# Reading the interface between a minibinder and a HEAT repeat protein

The starting design is an 81-residue helical minibinder that rests its second and fifth helices against a HEAT repeat protein from Planctomycetota. Every structure and binding outcome described here is computed, not measured.

Target sequence: MTVDQLVKELLSDEPTRRLTAADDLSRRGPEALPATAALVQACSDPALRDLCVGALEELGPPPTDQLPQLAELAKVKQLDVAYWAATLLGRAGSAAAAYAGVLEDLAGDASTPEAVRNRAAWALRKVRSN

Starting binder: SLEELARELSREELLAFLRGFREVRKAMRRGGEEAARRALEEVARRVSPKVAEKIREFLEAALRGVGFDRFLFQDLLEELE

Computed backbone of the complex, before any changes:
């Protein structure tokens, strides 16, 4: 099954298919890069979270065409989704400079959980790096 | 705790711990306790006995259901690696 097909399975309505896809993606290492945004979104599901985080740990800078989606995911009120979206924006470095405002808002908002505020501040430094 | 460990270990030791425990956690996700223990033995051959013992302590705690700060763990990896 291709990574593109696994992304569809990860986002499906069927819990067993989602879990199987998350497990497969977690075994792919760097090859799972095209699934970056989908993996971040799937972190909202506690049943998938450990597998999705395991996959995300193996990834480098996100695909540039996924940066707008990652910026939207950073604003979601689920802790793990926001944390990992901010992380991936930071991994993108200056390619995500256009999204510094999103990170600044998260880092400065006292209602944002501390882990997400700290991560957004880190990511802000990365995207503004000279 | 991970916070205490980050204060106790040198930068090199902490990075070795973070990387080693990441491998053990990966093995745990794939094959459970048996795989995690095998991964720990492999890691122990590559790191100091001090670091290996700390990884063992965290694995044993995890097997008892005692967690660690998953966000601090990732923060440290992103910072040091």
């Amino acid at each position: 099954m291709t990574v593109d097909q696994l992304v569809k399975e990860l986002l499906s309505d069927e819990p067993t298919r989602r879990l199987t896809a998350a497990d497969d993606l977690s075994r792919r290492g760097p090859e799972a890069l095209p699934a970056t945004a989908a993996l971040v979104q799937a972190c909202s599901d506690p049943a998938l979270r450990d597998l999705c985080v395991g996959a995300l740990e193996e990834l480098g800078p996100p695909p540039t065409d996924q940066l707008p989606q990652l910026a939207e995911l950073a604003k979601v009120k689920q802790l793990d989704v926001a944390y990992w979206a901010a992380t991936l924006l930071g991994r993108a470095g200056s390619a995500a400079a256009a999204y510094a405002g999103v990170l600044e808002d998260l880092a400065g908002d006292a209602s944002t959980p501390e882990a997400v505020r700290n991560r957004a501040a880190w990511a802000l430094r990365k995207v503004r790096s000279n | 705790s991970l916070e205490e460990l980050a204060r106790e270990l040198s930068r090199e030791e902490l990075l070795a711990f973070l990387r080693g425990f990441r491998e053990v956690r990966k093995a745990m996700r794939r094959g459970g306790e048996e795989a995690a223990r095998r991964a720990l033995e492999e890691v122990a051959r590559r790191v100091s006995p001090k670091v290996a013992e700390k990884i063992r302590e965290f694995l044993e705690a995890a097997l008892r259901g005692v967690g660690f700060d998953r966000f601090l763990f990732q923060d440290l990896l992103e910072e040091l690696e």

On binder helix 2, Arg25 and Arg29 form salt bridges with target Glu57, Lys26 pairs with target Glu58, and Arg30 lies against target Arg27. On helix 5, Arg70 pairs with target Asp80 while sitting near target Arg49. Phe71, Gln74 and Asp75 surround the target's Tyr83, and Glu78 reaches toward its Trp122.

## Glu78Leu

After Glu78Leu, the binder is predicted to hold the target more tightly than the starting design does. Glu78 lies against target Thr87, Arg119 and Trp122 and forms a salt bridge with Arg91. Leucine keeps only the Trp122 contact, while binder Gln74 gains a hydrogen bond to target Glu57. A neutral side chain may suit the tryptophan ring well enough to outweigh the lost salt bridge. Leu78 is carried forward.

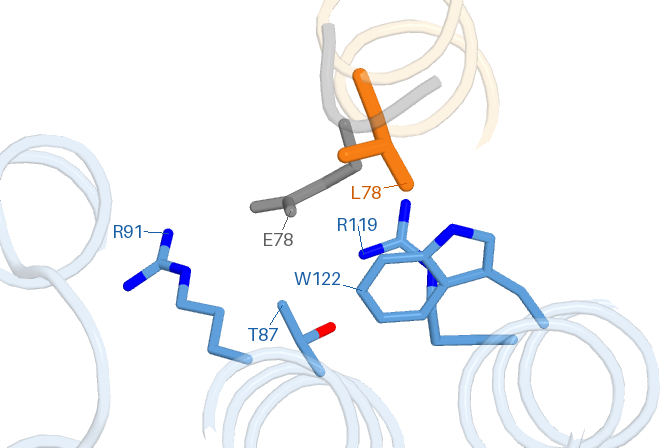
Glu78Leu, with the old side chain in gray, the new one in orange, and target Thr87, Arg91, Arg119 and Trp122 in blue. In every panel, a dashed line is a polar contact in that particular model; only those that persist from model to model count as bonds in the text.

## Arg70Glu, Gln74Trp and Leu78Phe

This mutant is expected to bind about as well as the best design so far. Glu70 pairs with target Arg49 in place of Asp80. Trp74 adds contact with target Val53 but gives up the hydrogen bond to Glu57, and Phe78 leaves target Trp122 for Trp84 and Thr87. Gains and losses may cancel, and none of the three is kept.

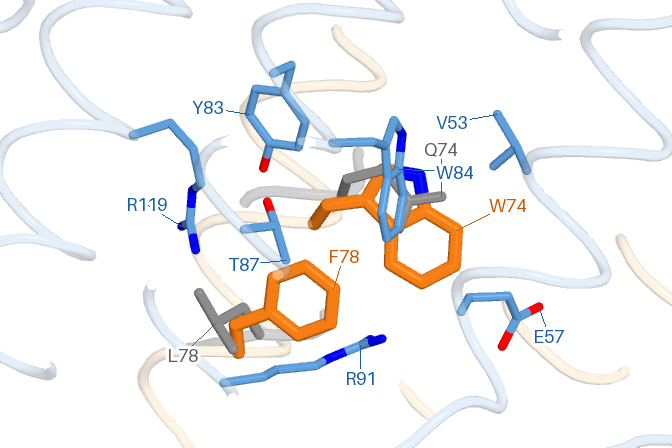
Gln74Trp and Leu78Phe, with target residues including Val53, Glu57, Tyr83, Trp84 and Thr87.

## Gln74Val

In predicted binding, Gln74Val falls far short of the best design so far. Valine still touches target Tyr83 and Trp84, but it is too short to reach Glu57 and has no polar group to offer it. Binder Asp75 and Leu78 also lose their packing against target Tyr83 and Trp122, so glutamine probably helps seat this stretch of helix. Gln74 stays.

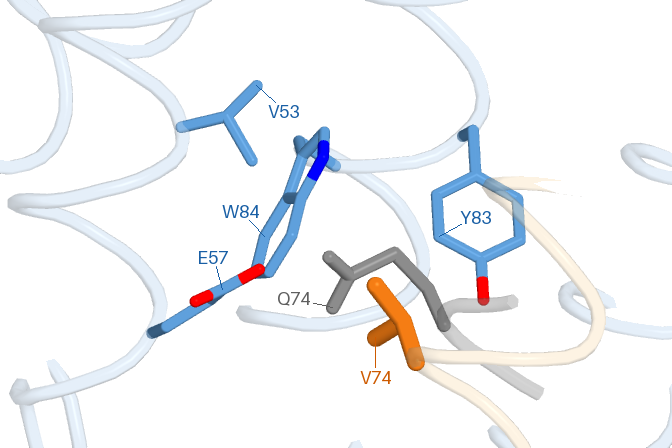
Gln74Val beside target Val53, Glu57, Tyr83 and Trp84.

## Phe71Val

The computed outcome of Phe71Val is a large loss of binding. Phenylalanine nestles among target Leu79, Asp80, Tyr83 and Ala115 and makes a backbone hydrogen bond with Tyr83. With valine, the binder cannot be placed reliably at all. The ring appears to be an anchor that a small branched side chain cannot replace, and it is retained.

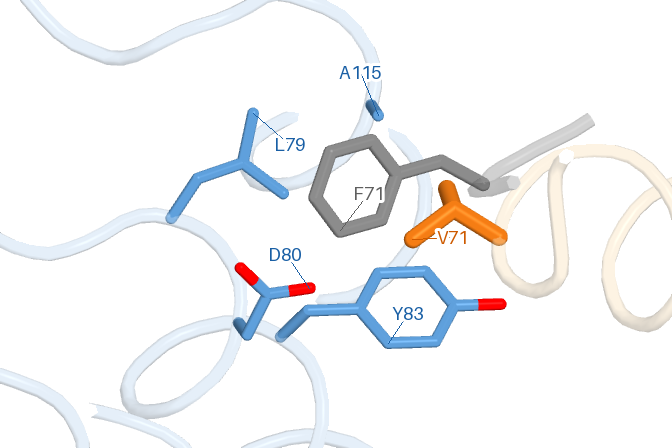
Phe71Val with target Leu79, Asp80, Tyr83 and Ala115.

## Leu77Tyr

With Leu77Tyr, the binder's modelled hold loosens sharply. Neither side chain makes a lasting target contact, so direct contacts do not explain the result. Binder Phe71 does lose its backbone hydrogen bond with target Tyr83, which hints that the bulkier residue disturbs how helix 5 sits. Leu77 stays.

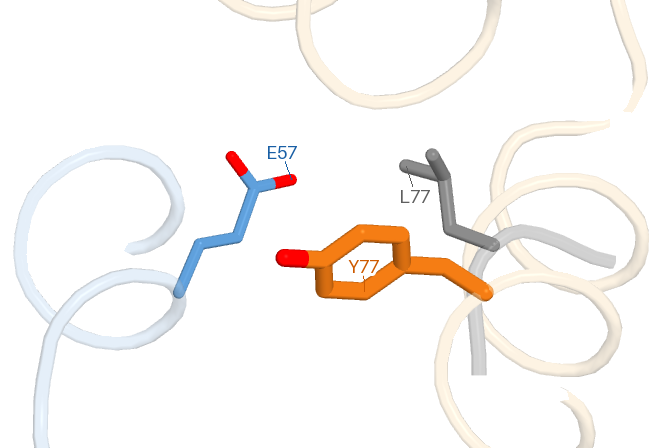
Leu77Tyr, shown with target Glu57.

## Arg29Leu, Arg70Ile and Phe71Gly

Together, these mutations greatly reduce predicted binding, and the binder shifts on the target. Leu29 still touches target Asp50 but loses arginine's hydrogen bond to that backbone and its contact with Leu51. Ile70 gives up the salt bridge with target Asp80 and only grazes the surface, while Gly71 keeps just the backbone hydrogen bond. Losing the ring is a plausible cause, though the three effects cannot be separated. The set is dropped.

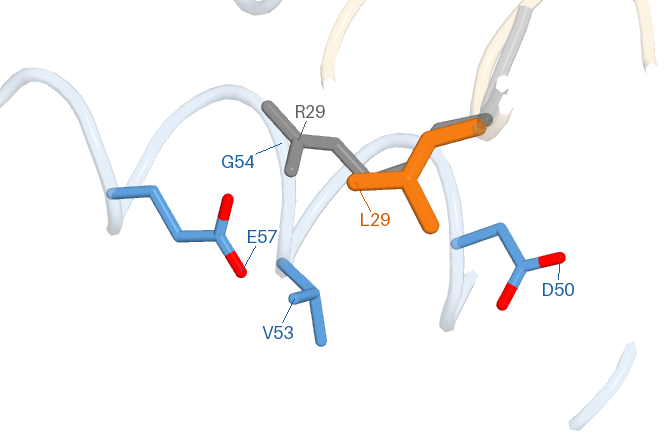
Arg29Leu near target Asp50, Val53, Gly54 and Glu57, with the old binder superimposed on the new pose.

## Arg70Gly, Gln74Asp and Leu78Asn

After these mutations, the binder is expected to hold on far more loosely than the best design so far, and no dependable placement emerges. Glycine cannot pair with target Asp80, aspartate would bring negative charge toward target Glu57, and asparagine offers target Trp122 less nonpolar surface. Any of these could contribute, and none is kept.

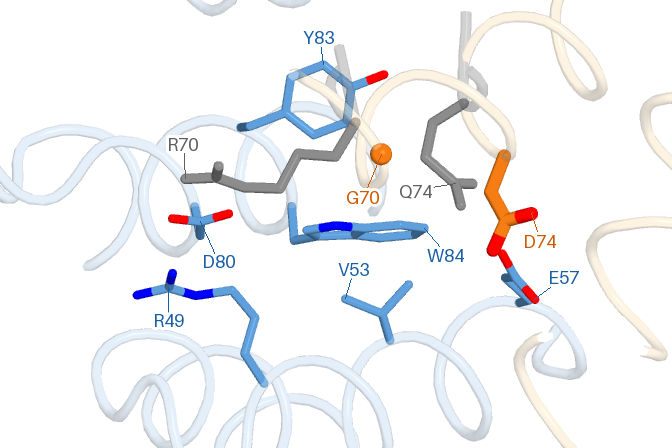
Gln74Asp and Arg70Gly overlaid on the earlier design's pose, with target Arg49, Glu57, Asp80, Tyr83 and Trp84.

## Arg30Gln

The Arg30Gln mutant is predicted to bind more avidly than the best design so far. Arg30 hydrogen-bonds to the backbone of target Ser26, but it also presses its positive charge against target Arg27. Glutamine stays against Arg27 and makes a backbone hydrogen bond with it. Removing the repulsion while keeping the contact probably explains the gain. Gln30 joins Leu78 in the design.

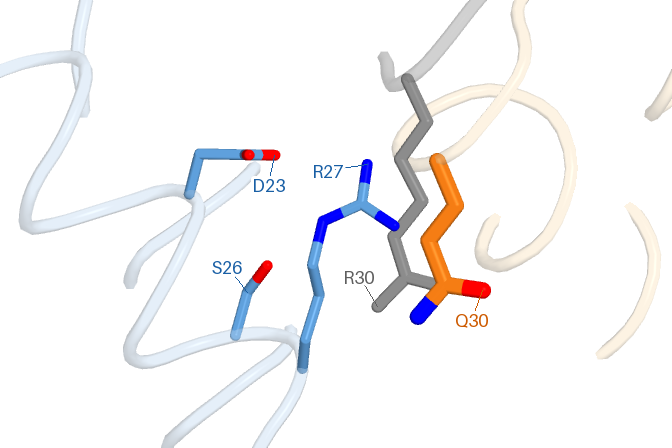
Arg30Gln beside target Asp23, Ser26 and Arg27.

## Leu78Tyr

Leu78Tyr is predicted to underperform the best design so far. Tyrosine touches target Thr87 and Arg119 and hydrogen-bonds to Arg91, but it leaves Trp122, and binder Arg25 loses a salt bridge with target Asp50. Phenylalanine also left Trp122, which suggests that a ring here points away from the tryptophan. The mutation is not kept.

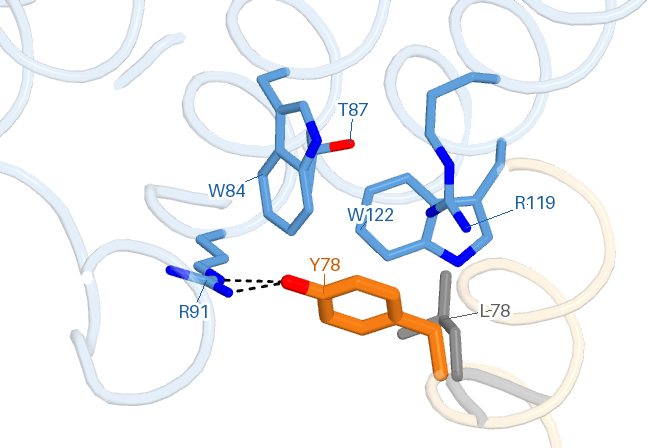
Leu78Tyr among target Trp84, Thr87, Arg91, Arg119 and Trp122.

## Gln30Trp

The modelled outcome of Gln30Trp is a large loss of binding. Tryptophan lies against target Ser26 and Arg27 and hydrogen-bonds to Ser26, but the backbone hydrogen bond with Arg27 disappears, as does the bridge from binder Arg25 to target Asp50. The bulky ring may nudge helix 2 out of its preferred position. Gln30 stays.

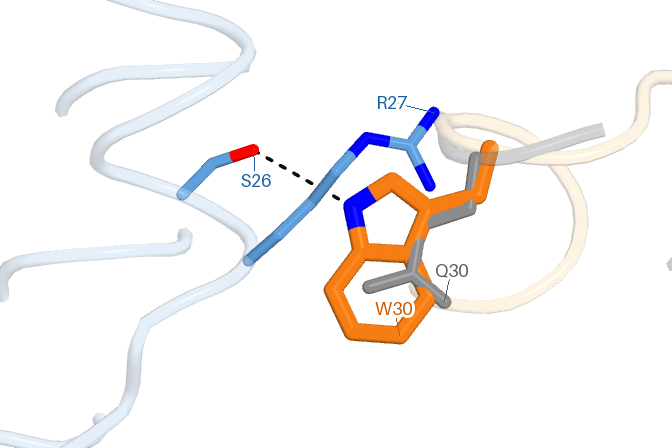
Gln30Trp next to target Ser26 and Arg27.

## Lys50Arg, Leu59Phe and Leu78Thr

With these mutations, the binder's predicted hold tightens. Thr78 keeps the contact with target Trp122 and adds a hydrogen bond to Arg119, a natural fit for a small side chain with both a methyl and a hydroxyl. Binder positions 50 and 59, on helix 4, have no persistent target contact before or after. Threonine is the visible change at the interface, but the other two could act through the fold, so the credit belongs to the set. All three are carried forward.

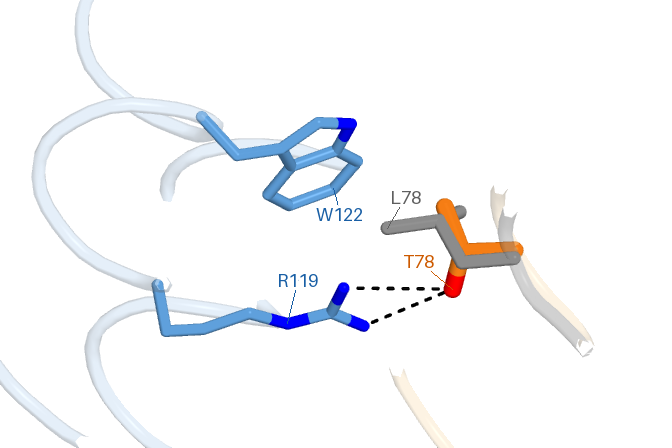
Leu78Thr with target Arg119 and Trp122.

## Arg25Thr, Arg29Lys and Arg70Pro

This combination severely reduces computed binding and leaves the binder's position unresolved. Threonine cannot replace Arg25's salt bridge with target Asp50, and lysine may not reproduce Arg29's fit against target Asp50 and Leu51. Proline removes the pairing with target Asp80 and could distort helix 5. The blame cannot be divided, and the set is discarded.

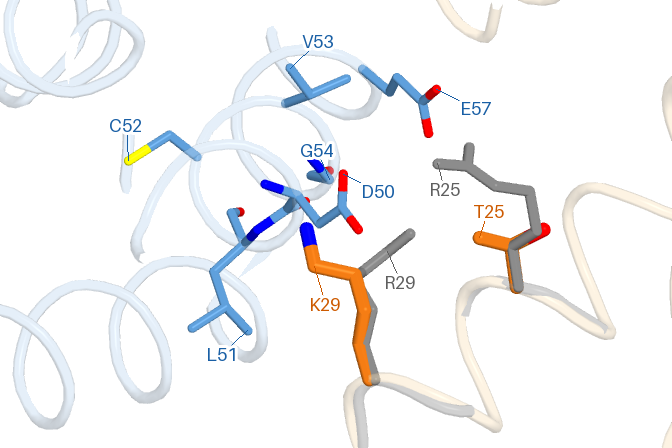
Arg29Lys and Arg25Thr overlaid on the earlier design's pose, with target residues including Asp50, Leu51 and Glu57.

## Arg25His, Phe71Ile and Thr78Asp

After these mutations, the binder is predicted to hold on much more loosely than the best design so far. His25 loses the bridge to target Asp50, and Ile71 touches target Leu79 and Tyr83 but no longer Asp80 or Ala115. Binder Arg70 swings from target Asp80 to Asp50 and Glu57, and Gln74 loses its hydrogen bond. Asp78 forms a salt bridge with target Arg119, but that does not rescue the set, which is dropped.

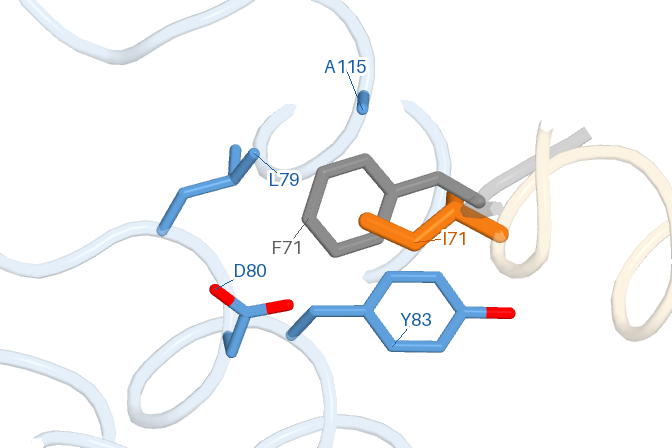
Phe71Ile with target Leu79, Asp80, Tyr83 and Ala115.

## Gln30Trp in the Thr78 design

In this background, Gln30Trp is expected to bind less avidly than the best design so far, though the drop is smaller than before. Tryptophan again trades the backbone hydrogen bond with target Arg27 for a hydrogen bond to Ser26. That exchange appears in both backgrounds and may be part of the cost. Gln30 is retained.

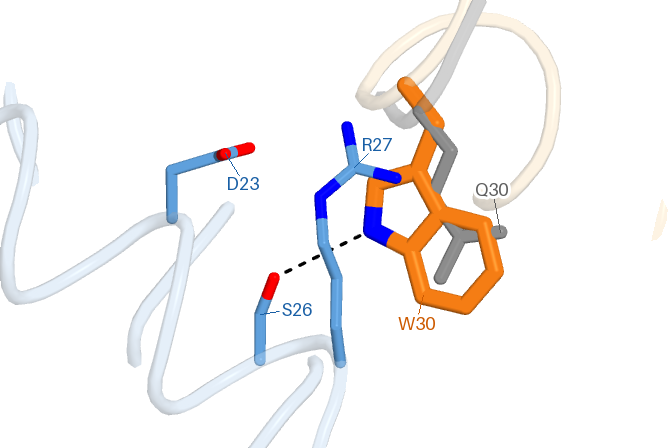
Gln30Trp with target Asp23, Ser26 and Arg27.

## Phe71Ala

Phe71Ala trails the best design so far by a wide margin in predicted binding. As with valine, no trustworthy arrangement of the complex is found. A methyl group cannot span the space among target Leu79, Tyr83 and Ala115, which supports reading the ring as an anchor. Phe71 stays.

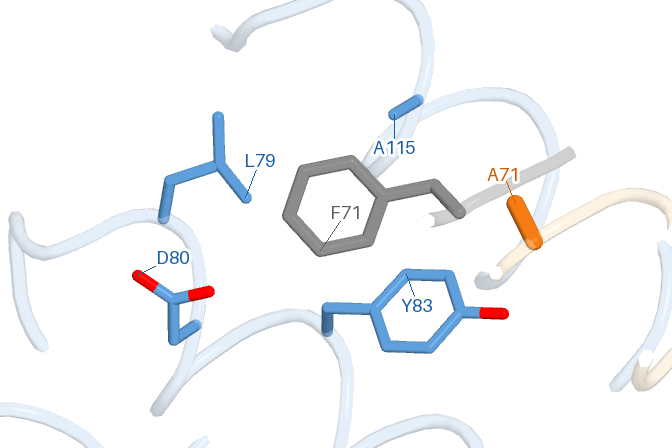
Phe71Ala beside target Leu79, Asp80, Tyr83 and Ala115.

## Arg70Trp

The expected outcome of Arg70Trp is a loss of binding. Tryptophan removes the like-charge encounter with target Arg49, but it also removes the salt bridge with Asp80 and finds no stable partner of its own. Binder Asp75 loses its packing against target Tyr83 too. The bridge seems to be worth more than the repulsion costs, and Arg70 stays.

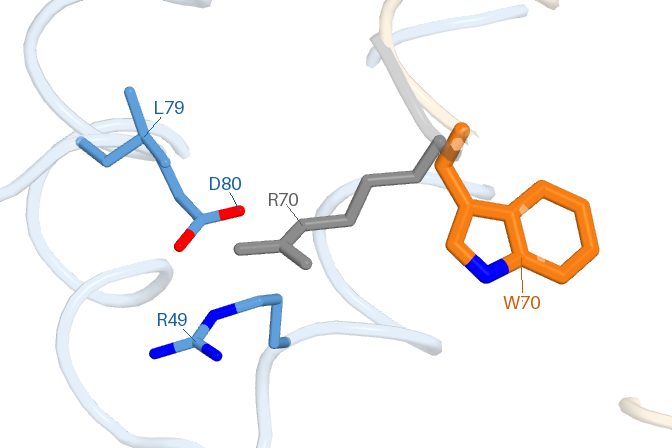
Arg70Trp near target Arg49, Leu79 and Asp80.

## Arg70Ala

With Arg70Ala, the modelled hold loosens greatly. Alanine likewise gives up target Asp80 without gaining a partner, and binder Asp75 again loses its packing against target Tyr83. The contacts do not explain why it fares worse than tryptophan. The earlier mutant with Glu70 paired with target Arg49 and held level, so some salt bridge here may be what matters, although that mutant had two other changes. Arg70 is kept.

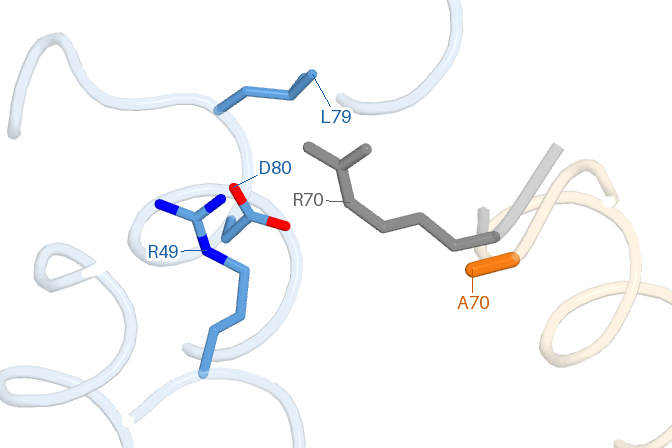
Arg70Ala near target Arg49, Leu79 and Asp80.

## The best design and what this target wants

The best design overall carries Arg30Gln, Lys50Arg, Leu59Phe and Glu78Thr. It is predicted to bind far better than the starting design, with a confidently modelled interface.

Final binder: SLEELARELSREELLAFLRGFREVRKAMRQGGEEAARRALEEVARRVSPRVAEKIREFFEAALRGVGFDRFLFQDLLTELE

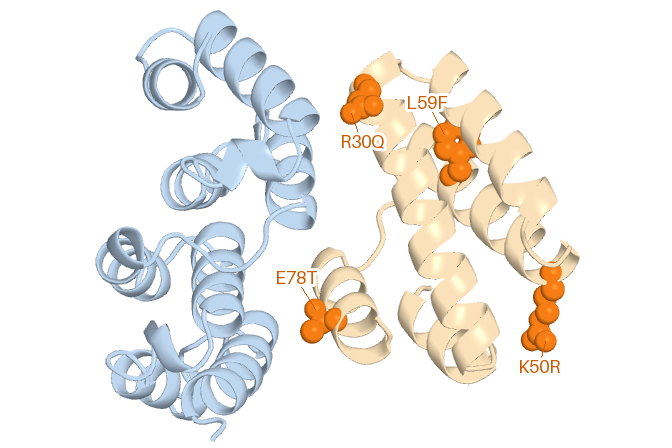
The final complex, with the target in pale blue, the binder in pale orange and side chains that differ from the start as orange spheres.

On binder helix 5, the predictions favor phenylalanine at 71 to fill the site among target Leu79, Tyr83 and Ala115. At 74 they favor glutamine, which lies against target Tyr83 and Trp84 while hydrogen-bonding to Glu57. Position 70 does best with a salt bridge, here from arginine to target Asp80. Position 78 suits a modest, neutral side chain against target Trp122: leucine, or threonine in the winning set. Binder Asp75 links target Tyr83 and Arg119, though it is never varied.

On helix 2, the favored design sets Arg25, Lys26 and Arg29 against the acidic patch of target Asp50 and Glu58, although none is tested alone. Beside target Arg27, the predictions prefer neutral glutamine at binder position 30.

They argue against shrinking Phe71, shortening Gln74 to valine, leaving position 70 without a partner, placing arginine or tryptophan at 30, and putting tyrosine at 77 or 78.